# Designing a minibinder against a Sordariomyceta protein

The target is a ribosomal protein/NADH dehydrogenase domain-containing protein from Sordariomyceta.

Target sequence: MSGKYAFTKALKEVRFLFCQTGEHSAATRSFVARAYPTMKKNNPQTPILLREAAGTLPKVYARYEFGVEKSQSLEGLSDKQIEDTVTTLVKNGA

Starting minibinder, 65 residues: QSARERRRRELLSQAHSSAKAMKRLGGSREQSRRDLLSWAAYRFRRHGLEAAFDRVVAIFDRVWQ

Computed backbone of the complex, before any changes:
């Protein structure tokens, strides 16, 4: 899996927000647990923040150079749909 | 006042939850510290809260001790 989640150089940080117990975040928790080690291994210099908060709906945020920020809801998405959404943000963002 | 203090508490709360989550998910201490402090440097500066940055350092070190 080398090269998987190779972040665009423009990406300055990515943040995941999810609930540690809520069913709405279950797919996001699964994705993060699976993907986080690989994302850090392949992008050691890019901050990856993981925030767990009670009662929150899952979301991913990307900050790029020049202060550009984007976010996407992960609510209702399957693990595969979450992976596709995150991949688009971290590889194809501004 | 109260809006600024509320924002400060929110950012410190985010720092705390992030430090705990990174530890639980098996991040390395050095990479996790760098990630958290990089985020905090940006966010605290953006909101004029640079004076509180040392509290983020203390939060990380306490959670990861």
């Amino acid at each position: 899996m080398s090269g998987k989640y190779a972040f665009t150089k423009a990406l300055k940080e990515v943040r995941f927000l999810f609930c540690q117990t809520g069913e709405h975040s279950a797919a996001t928790r699964s994705f993060v647990a699976r993907a986080y080690p690989t994302m850090k291994k392949n992008n050691p210099q890019t901050p990856i923040l993981l925030r767990e908060a009670a009662g929150t709906l899952p979301k991913v945020y990307a900050r790029y150079e020049f202060g550009v920020e984007k976010s996407q809801s992960l609510e209702g998405l399957s693990d595969k749909q979450i992976e596709d959404t995150v991949t688009t943000l971290v590889k194809n963002g501004a | 006042q109260s809006a600024r203090e509320r924002r400060r508490r929110e950012l410190l709360s985010q720092a705390h939850s992030s430090a705990k989550a990174m530890k639980r998910l098996g991040g390395s201490r050095e990479q996790s510290r760098r990630d958290l402090l990089s985020w905090a440097a940006y966010r605290f500066r953006r909101h004029g809260l640079e004076a509180a940055f040392d509290r983020v350092v203390a939060i990380f070190d306490r959670v990861w001790q």

Every structure here is computed, and every effect on binding is estimated from those models rather than measured.

## Along the target's Pro47 to Glu52 stretch

What happens when Ser17Glu puts an acid on the binder's first helix?

Result: Predicted affinity is higher, and this design becomes the current lead. Ser17 only grazes target Leu50, Arg51 and Glu52, whereas Glu17 rests against Arg51. Nearby, binder Ala21 gains contact with target Arg51 and binder Arg24 with target Gln20, while binder Leu25 leaves target Ala33. The helix may be settling into a more favorable position.

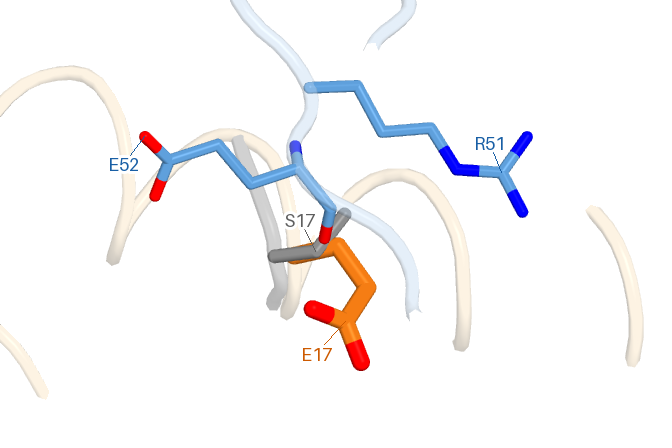
Ser17Glu beside target Arg51 and Glu52, with the old side chain gray, the new one orange and target residues blue. Throughout, dashed lines are the polar contacts of just the one model drawn; the description keeps to bonds found in a majority of the models.

How does an aromatic ring fare one turn earlier, with Gln14Tyr?

Result: The mutant is a far poorer predicted binder. Tyr14 lies against target Arg51, as glutamine does, and adds a hydrogen bond to target Arg15. However, binder Met22 loses contact with target Leu49, so accommodating the ring may disturb packing farther along the helix.

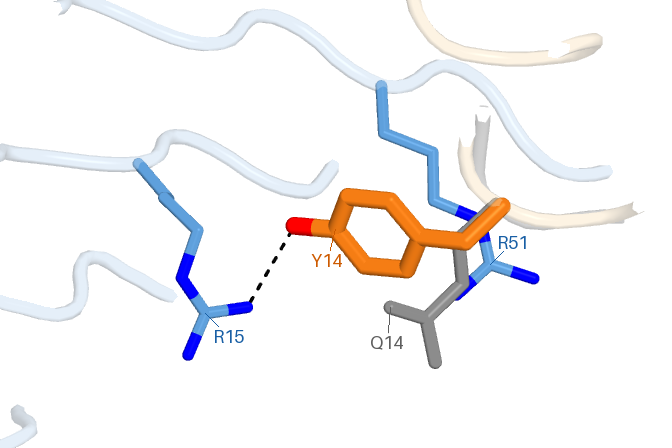
Gln14Tyr with target Arg15 and Arg51.

What does Arg24Met do by removing a charge from the first helix?

Result: Predicted affinity is much lower. Both side chains touch target Gln20, but methionine cannot replace arginine's salt bridge to target Glu52. Binder Ala21 also loses contact with that glutamate, which appears to need a polar partner.

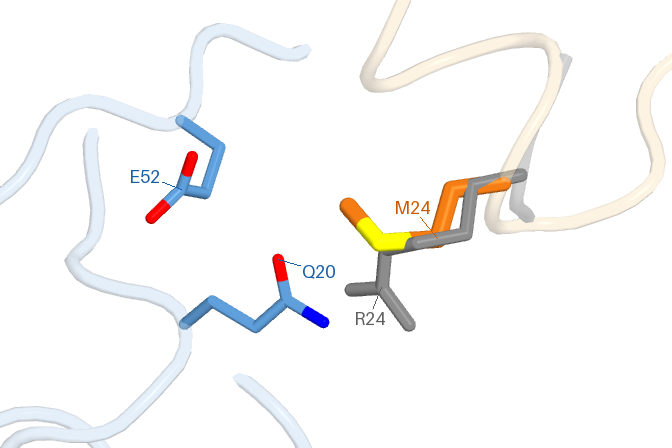
Arg24Met with target Gln20 and Glu52.

On the binder's second helix, what comes of enlarging a side chain with Ser38Tyr?

Result: This trial gives a much poorer predicted binder. Tyrosine meets the same target loop residue as serine, Pro47, and finds no new partner, while binder Ala21 loses target Arg51. The extra bulk may shift how the two helices sit on the target.

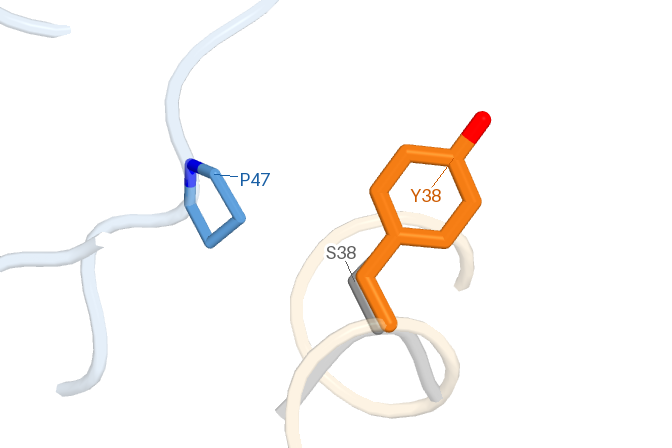
Ser38Tyr beside target Pro47.

Back on the first helix, how does Gln14Glu, an amide exchanged for an acid, compare?

Result: Predicted affinity is lower. Glu14 keeps the contact with target Arg51 and adds a salt bridge to it, but binder Ser18 loses its hydrogen bond to the backbone of target Leu50. The new charge pair plausibly brings less than that bond does.

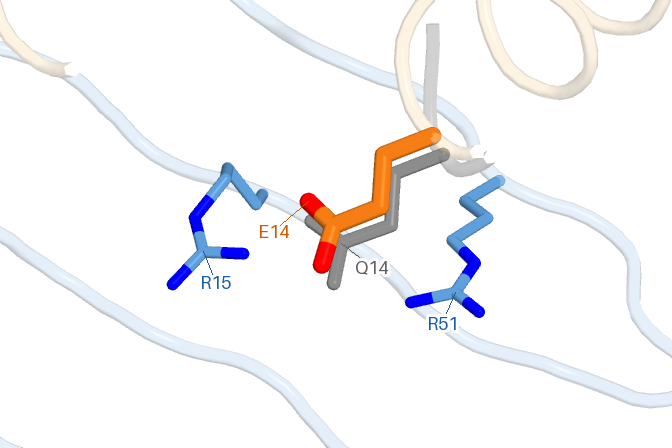
Gln14Glu near target Arg15 and Arg51.

## The target's charged strands and the patch around Phe18

What if the second helix trades a charge for a ring, through Arg43Tyr?

Result: Predicted affinity is about the same, and Arg43 stays. Arginine forms salt bridges with target Glu13 and Glu69 but sits near the like charges of target Arg15 and Arg63. Tyrosine hydrogen-bonds to Arg15 and Glu69 and leans on Arg15. Giving up attraction and repulsion together may leave the balance even.

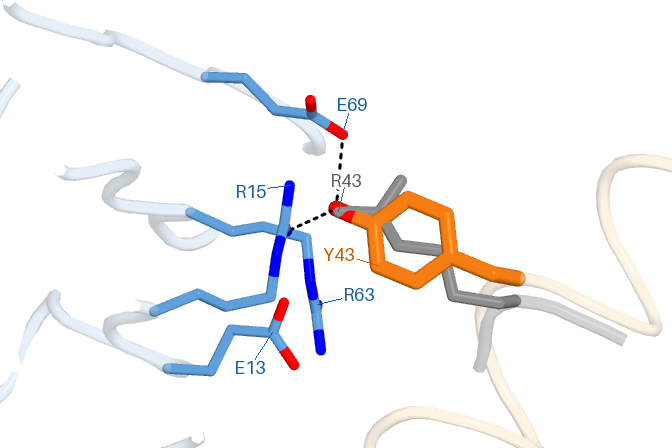
Arg43Tyr among target Glu13, Arg15, Arg63 and Glu69.

What follows when Arg24Glu reverses a charge on the first helix?

Result: The design is a poorer predicted binder. The salt bridge to target Glu52 and the contact with target Gln20 disappear, leaving two acids close together. Repulsion is a likely cost, although the contacts do not explain why methionine fares worse still.

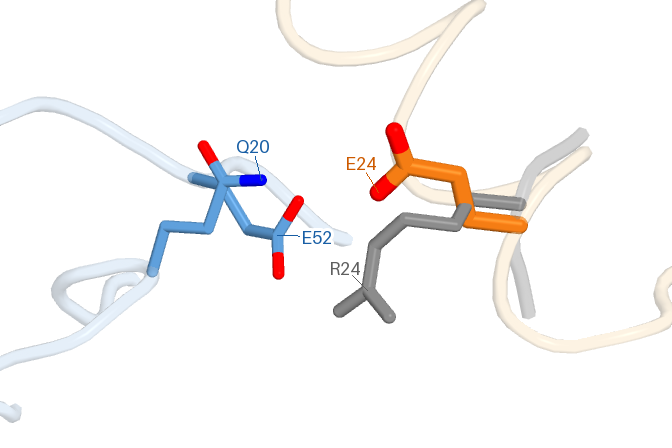
Arg24Glu with target Gln20 and Glu52.

Next door, what is the effect of Leu25Phe, one hydrophobic residue for another?

Result: It makes a better predicted binder, and Phe25 joins Glu17 in the current lead. Leucine reaches only target Leu50. Phenylalanine keeps that contact and adds target Phe18, Val32 and Ala33. The broader ring probably buries more of this nonpolar patch, where the target's strands meet a helix.

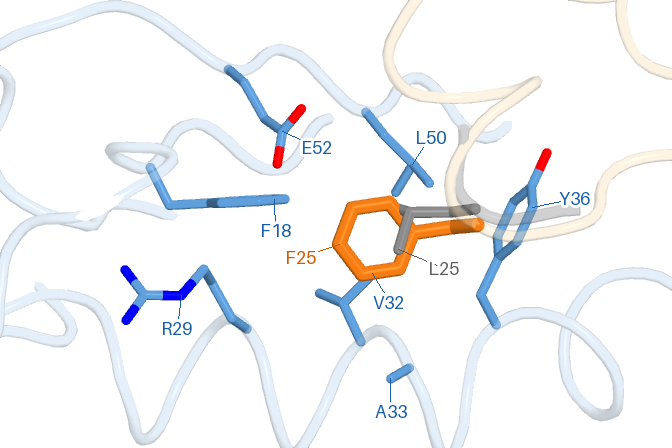
Leu25Phe with target residues including Phe18, Val32, Ala33 and Leu50.

How does an added positive charge on the second helix, Tyr42Arg, play out?

Result: There is little change in predicted affinity. Arg42 keeps tyrosine's contact with target Arg63, now between like charges, and forms a salt bridge with target Glu69. Binder Arg43 loses its bridge to target Glu13 but also moves clear of Arg63. The gains and losses seem to cancel, and Tyr42 remains.

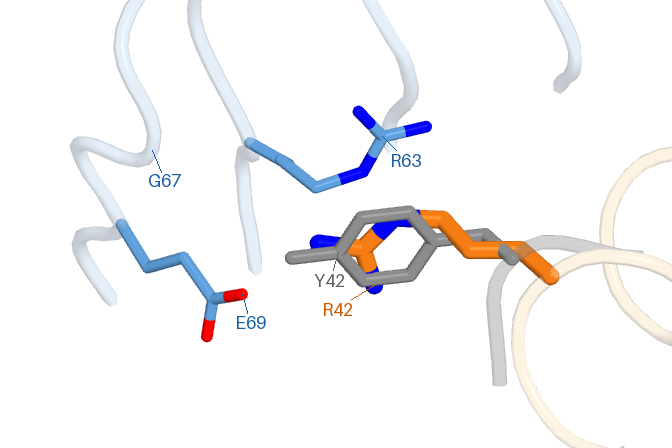
Tyr42Arg near target Arg63, Gly67 and Glu69.

What about exchanging one basic residue for another, with Arg24Lys?

Result: Predicted affinity holds roughly steady. Lysine lies against target Glu52 and preserves the salt bridge, though binder Ala21 loses its own contact with that residue. Arginine's particular shape seems dispensable, but the current lead keeps it.

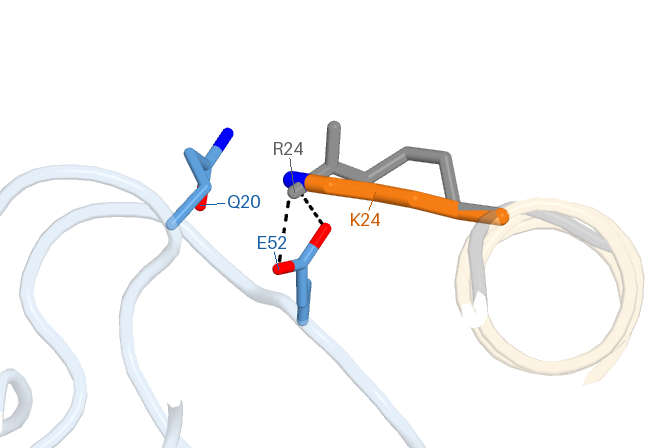
Arg24Lys with target Gln20 and Glu52.

## Opposite target Leu50, Arg51, Glu52 and Arg63

What does a larger, branched side chain do on the first helix, in Ala21Ile?

Result: Predicted affinity is far lower. Alanine fits against target Leu50, Arg51 and Glu52. Isoleucine loses Arg51 despite its size, and binder Met22 comes away from target Leu49. This suggests that the helix approaches the strand too closely here to accept extra bulk.

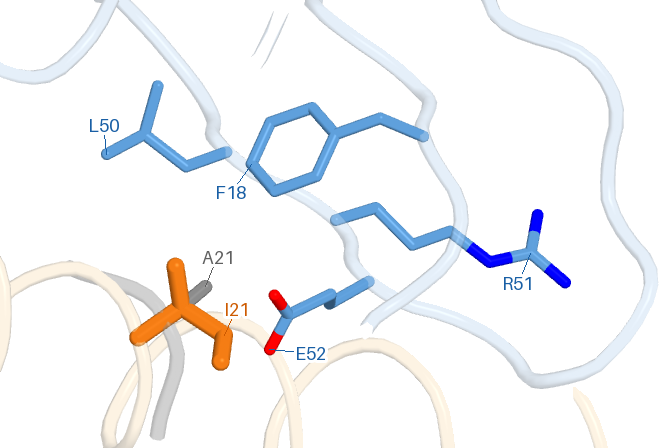
Ala21Ile with target Phe18, Leu50, Arg51 and Glu52.

What happens when Glu17Ala trims the glutamate introduced earlier?

Result: The two designs are comparable predicted binders, and Glu17 is retained. In the current lead, Glu17 forms a salt bridge with target Arg51, while alanine simply touches that residue. The bridge therefore seems to add little. Glutamate and alanine both favor helices more than serine does, which may better explain the earlier gain.

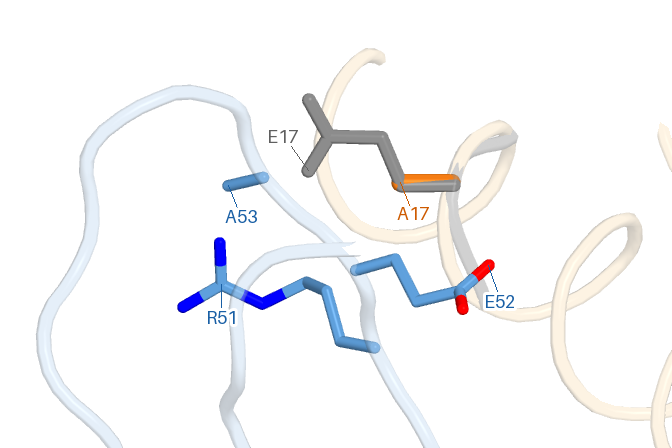
Glu17Ala beside target Arg51, Glu52 and Ala53.

And how does the second helix take an acid, with Tyr42Glu?

Result: Predicted affinity is essentially unchanged, so Tyr42 stays. Glutamate touches target Arg63, as tyrosine does, without forming a salt bridge. Binder Arg46 takes over the bridge to target Glu69 from binder Arg43 and comes near Arg63's positive charge. This network seems able to swap partners at little cost.

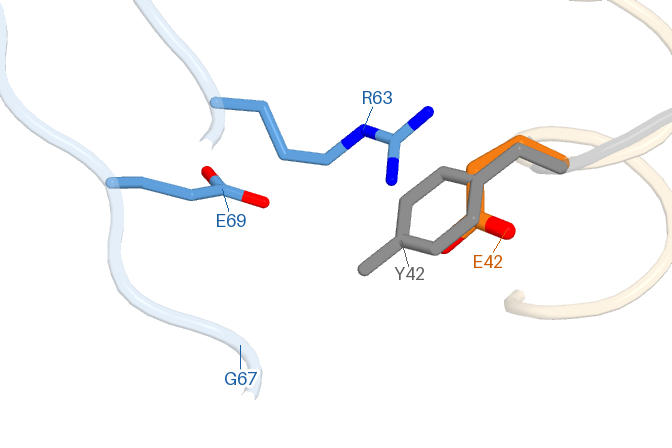
Tyr42Glu near target Arg63, Gly67 and Glu69.

Where does Arg24His, a shorter and usually neutral side chain, leave the design?

Result: It is about as good a predicted binder as the current lead, which keeps Arg24. Histidine replaces the salt bridge to target Glu52 with a hydrogen bond. Taken together, the mutations here suggest that donating a hydrogen bond to Glu52 matters more than carrying a full positive charge.

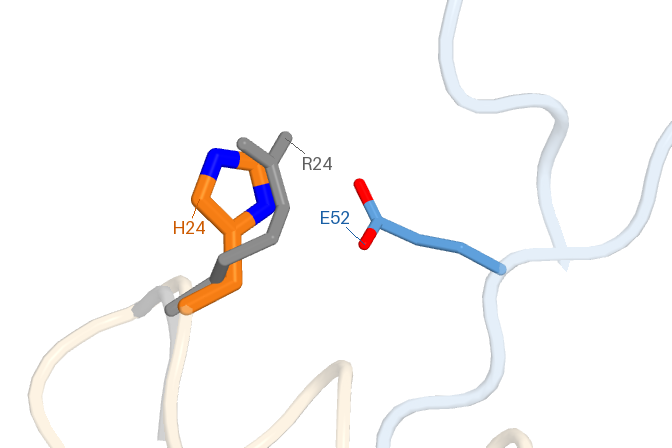
Arg24His beside target Glu52.

What does adding a hydroxyl group through Phe25Tyr bring?

Result: Predicted affinity hardly moves, and Phe25 is kept. Tyrosine covers the same target residues, Phe18, Val32, Ala33 and Leu50, and also touches and hydrogen-bonds to target Glu52. The ring probably does the main work, while the new bond may only repay the cost of taking the hydroxyl out of water.

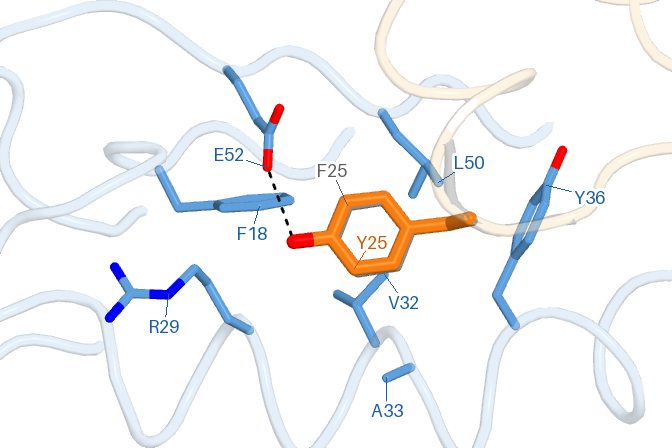
Phe25Tyr with target residues including Phe18, Val32, Ala33, Leu50 and Glu52.

## Around target Glu13, Leu49 and Leu50

How does the second helix respond to Arg43Pro?

Result: The mutation yields a poorer predicted binder. Arginine's salt bridges to target Glu13 and Glu69 vanish, and proline makes no lasting contact with the target. Tyrosine gives up those bridges without penalty, so the likelier causes are the lack of replacement contacts and proline's tendency to disrupt helices.

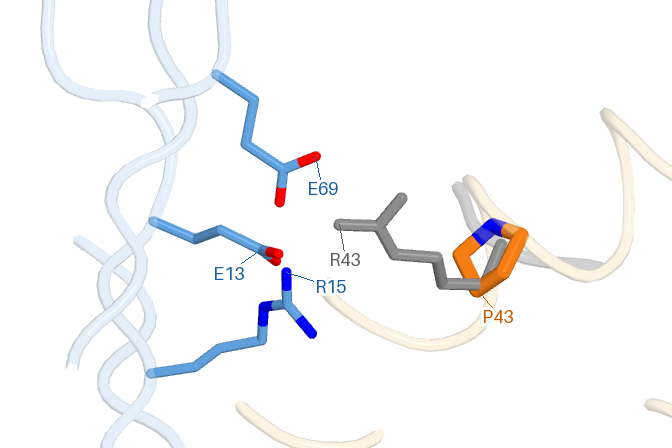
Arg43Pro with target Glu13, Arg15 and Glu69.

On the first helix, what changes when Met22Leu replaces a flexible chain with a branched one?

Result: Predicted affinity stays about level, and Met22 remains. Methionine touches target Leu49 and Leu50, whereas leucine touches target Tyr36 and Leu50. Binder Gln31 also loses contact with target Lys40. One hydrophobic arrangement seems about as useful as the other.

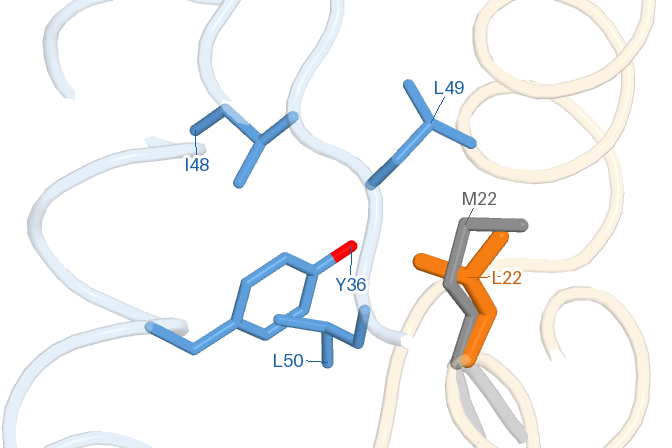
Met22Leu among target Tyr36, Ile48, Leu49 and Leu50.

What comes of removing a small side chain altogether, with Ser18Gly?

Result: Predicted affinity is lower. Serine hydrogen-bonds to the backbone of target Leu50, which glycine scarcely reaches. The same bond disappears with Gln14Glu, supporting the idea that it helps anchor the helix, although glycine's flexibility may also contribute.

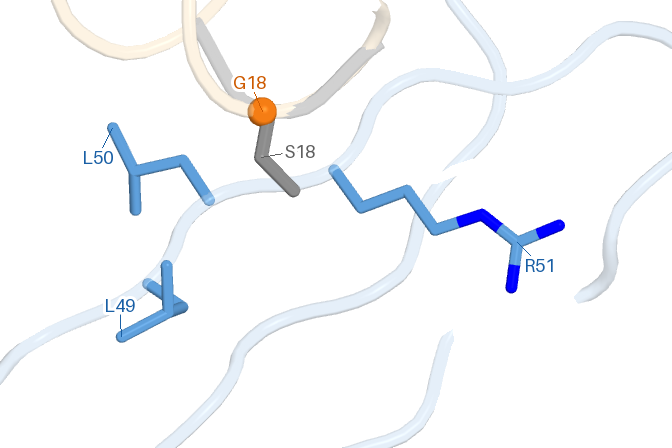
Ser18Gly beside target Leu49, Leu50 and Arg51.

How does Trp39Gln, a polar side chain for an aromatic one, fare on the second helix?

Result: This design is a poorer predicted binder than the current lead. Glutamine still touches target Leu49, but binder Ser38 loses target Pro47, and binder Arg43 moves away from target Glu13 and Arg63. Tryptophan's broad surface may cover Leu49 better and hold its neighbors in place.

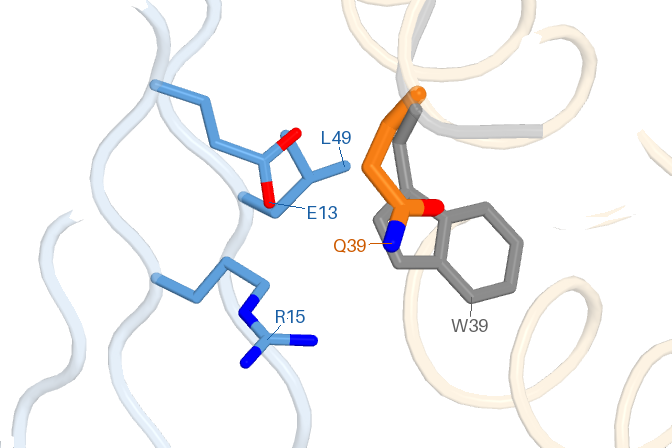
Trp39Gln with target Glu13, Arg15 and Leu49.

## The whole interface

The best design carries Ser17Glu and Leu25Phe. Its predicted affinity is far higher than that of the starting design, and its interface is modelled with confidence.

Final sequence: QSARERRRRELLSQAHESAKAMKRFGGSREQSRRDLLSWAAYRFRRHGLEAAFDRVVAIFDRVWQ

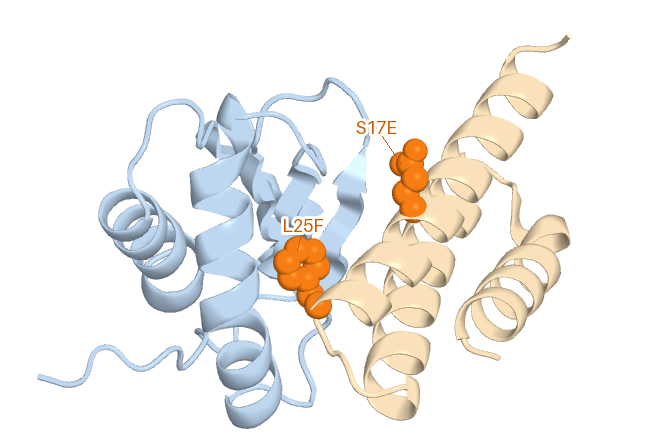
The final complex, with the target pale blue, the binder pale orange and the Ser17Glu and Leu25Phe side chains as orange spheres.

So what does this target want from a binder? On the first helix, the predictions favor an aromatic ring at position 25, phenylalanine or tyrosine, over target Phe18, Val32, Ala33 and Leu50. They also favor a small Ala21 against the target strand, Ser18 bonded to its backbone, and arginine, lysine or histidine at position 24 to partner target Glu52. Binder position 17 accepts glutamate or alanine, position 22 accepts methionine or leucine, and position 14 prefers glutamine to either replacement tried.

On the second helix, the models favor a small Ser38 at target Pro47 and a large Trp39 over target Leu49. Binder positions 42 and 43 tolerate different polar or charged side chains. Binder Arg34 and Asp35 bond to the backbone of target Pro44 and Ile48, respectively, and Asp35 pairs with target Lys40, but no trial tests their importance.

The predictions argue against bulk at binder positions 14, 21 and 38, a nonpolar or acidic residue at 24, glycine at 18 and proline at 43. Overall, they favor close fit and intact polar anchors over simply adding another salt bridge or hydrogen bond.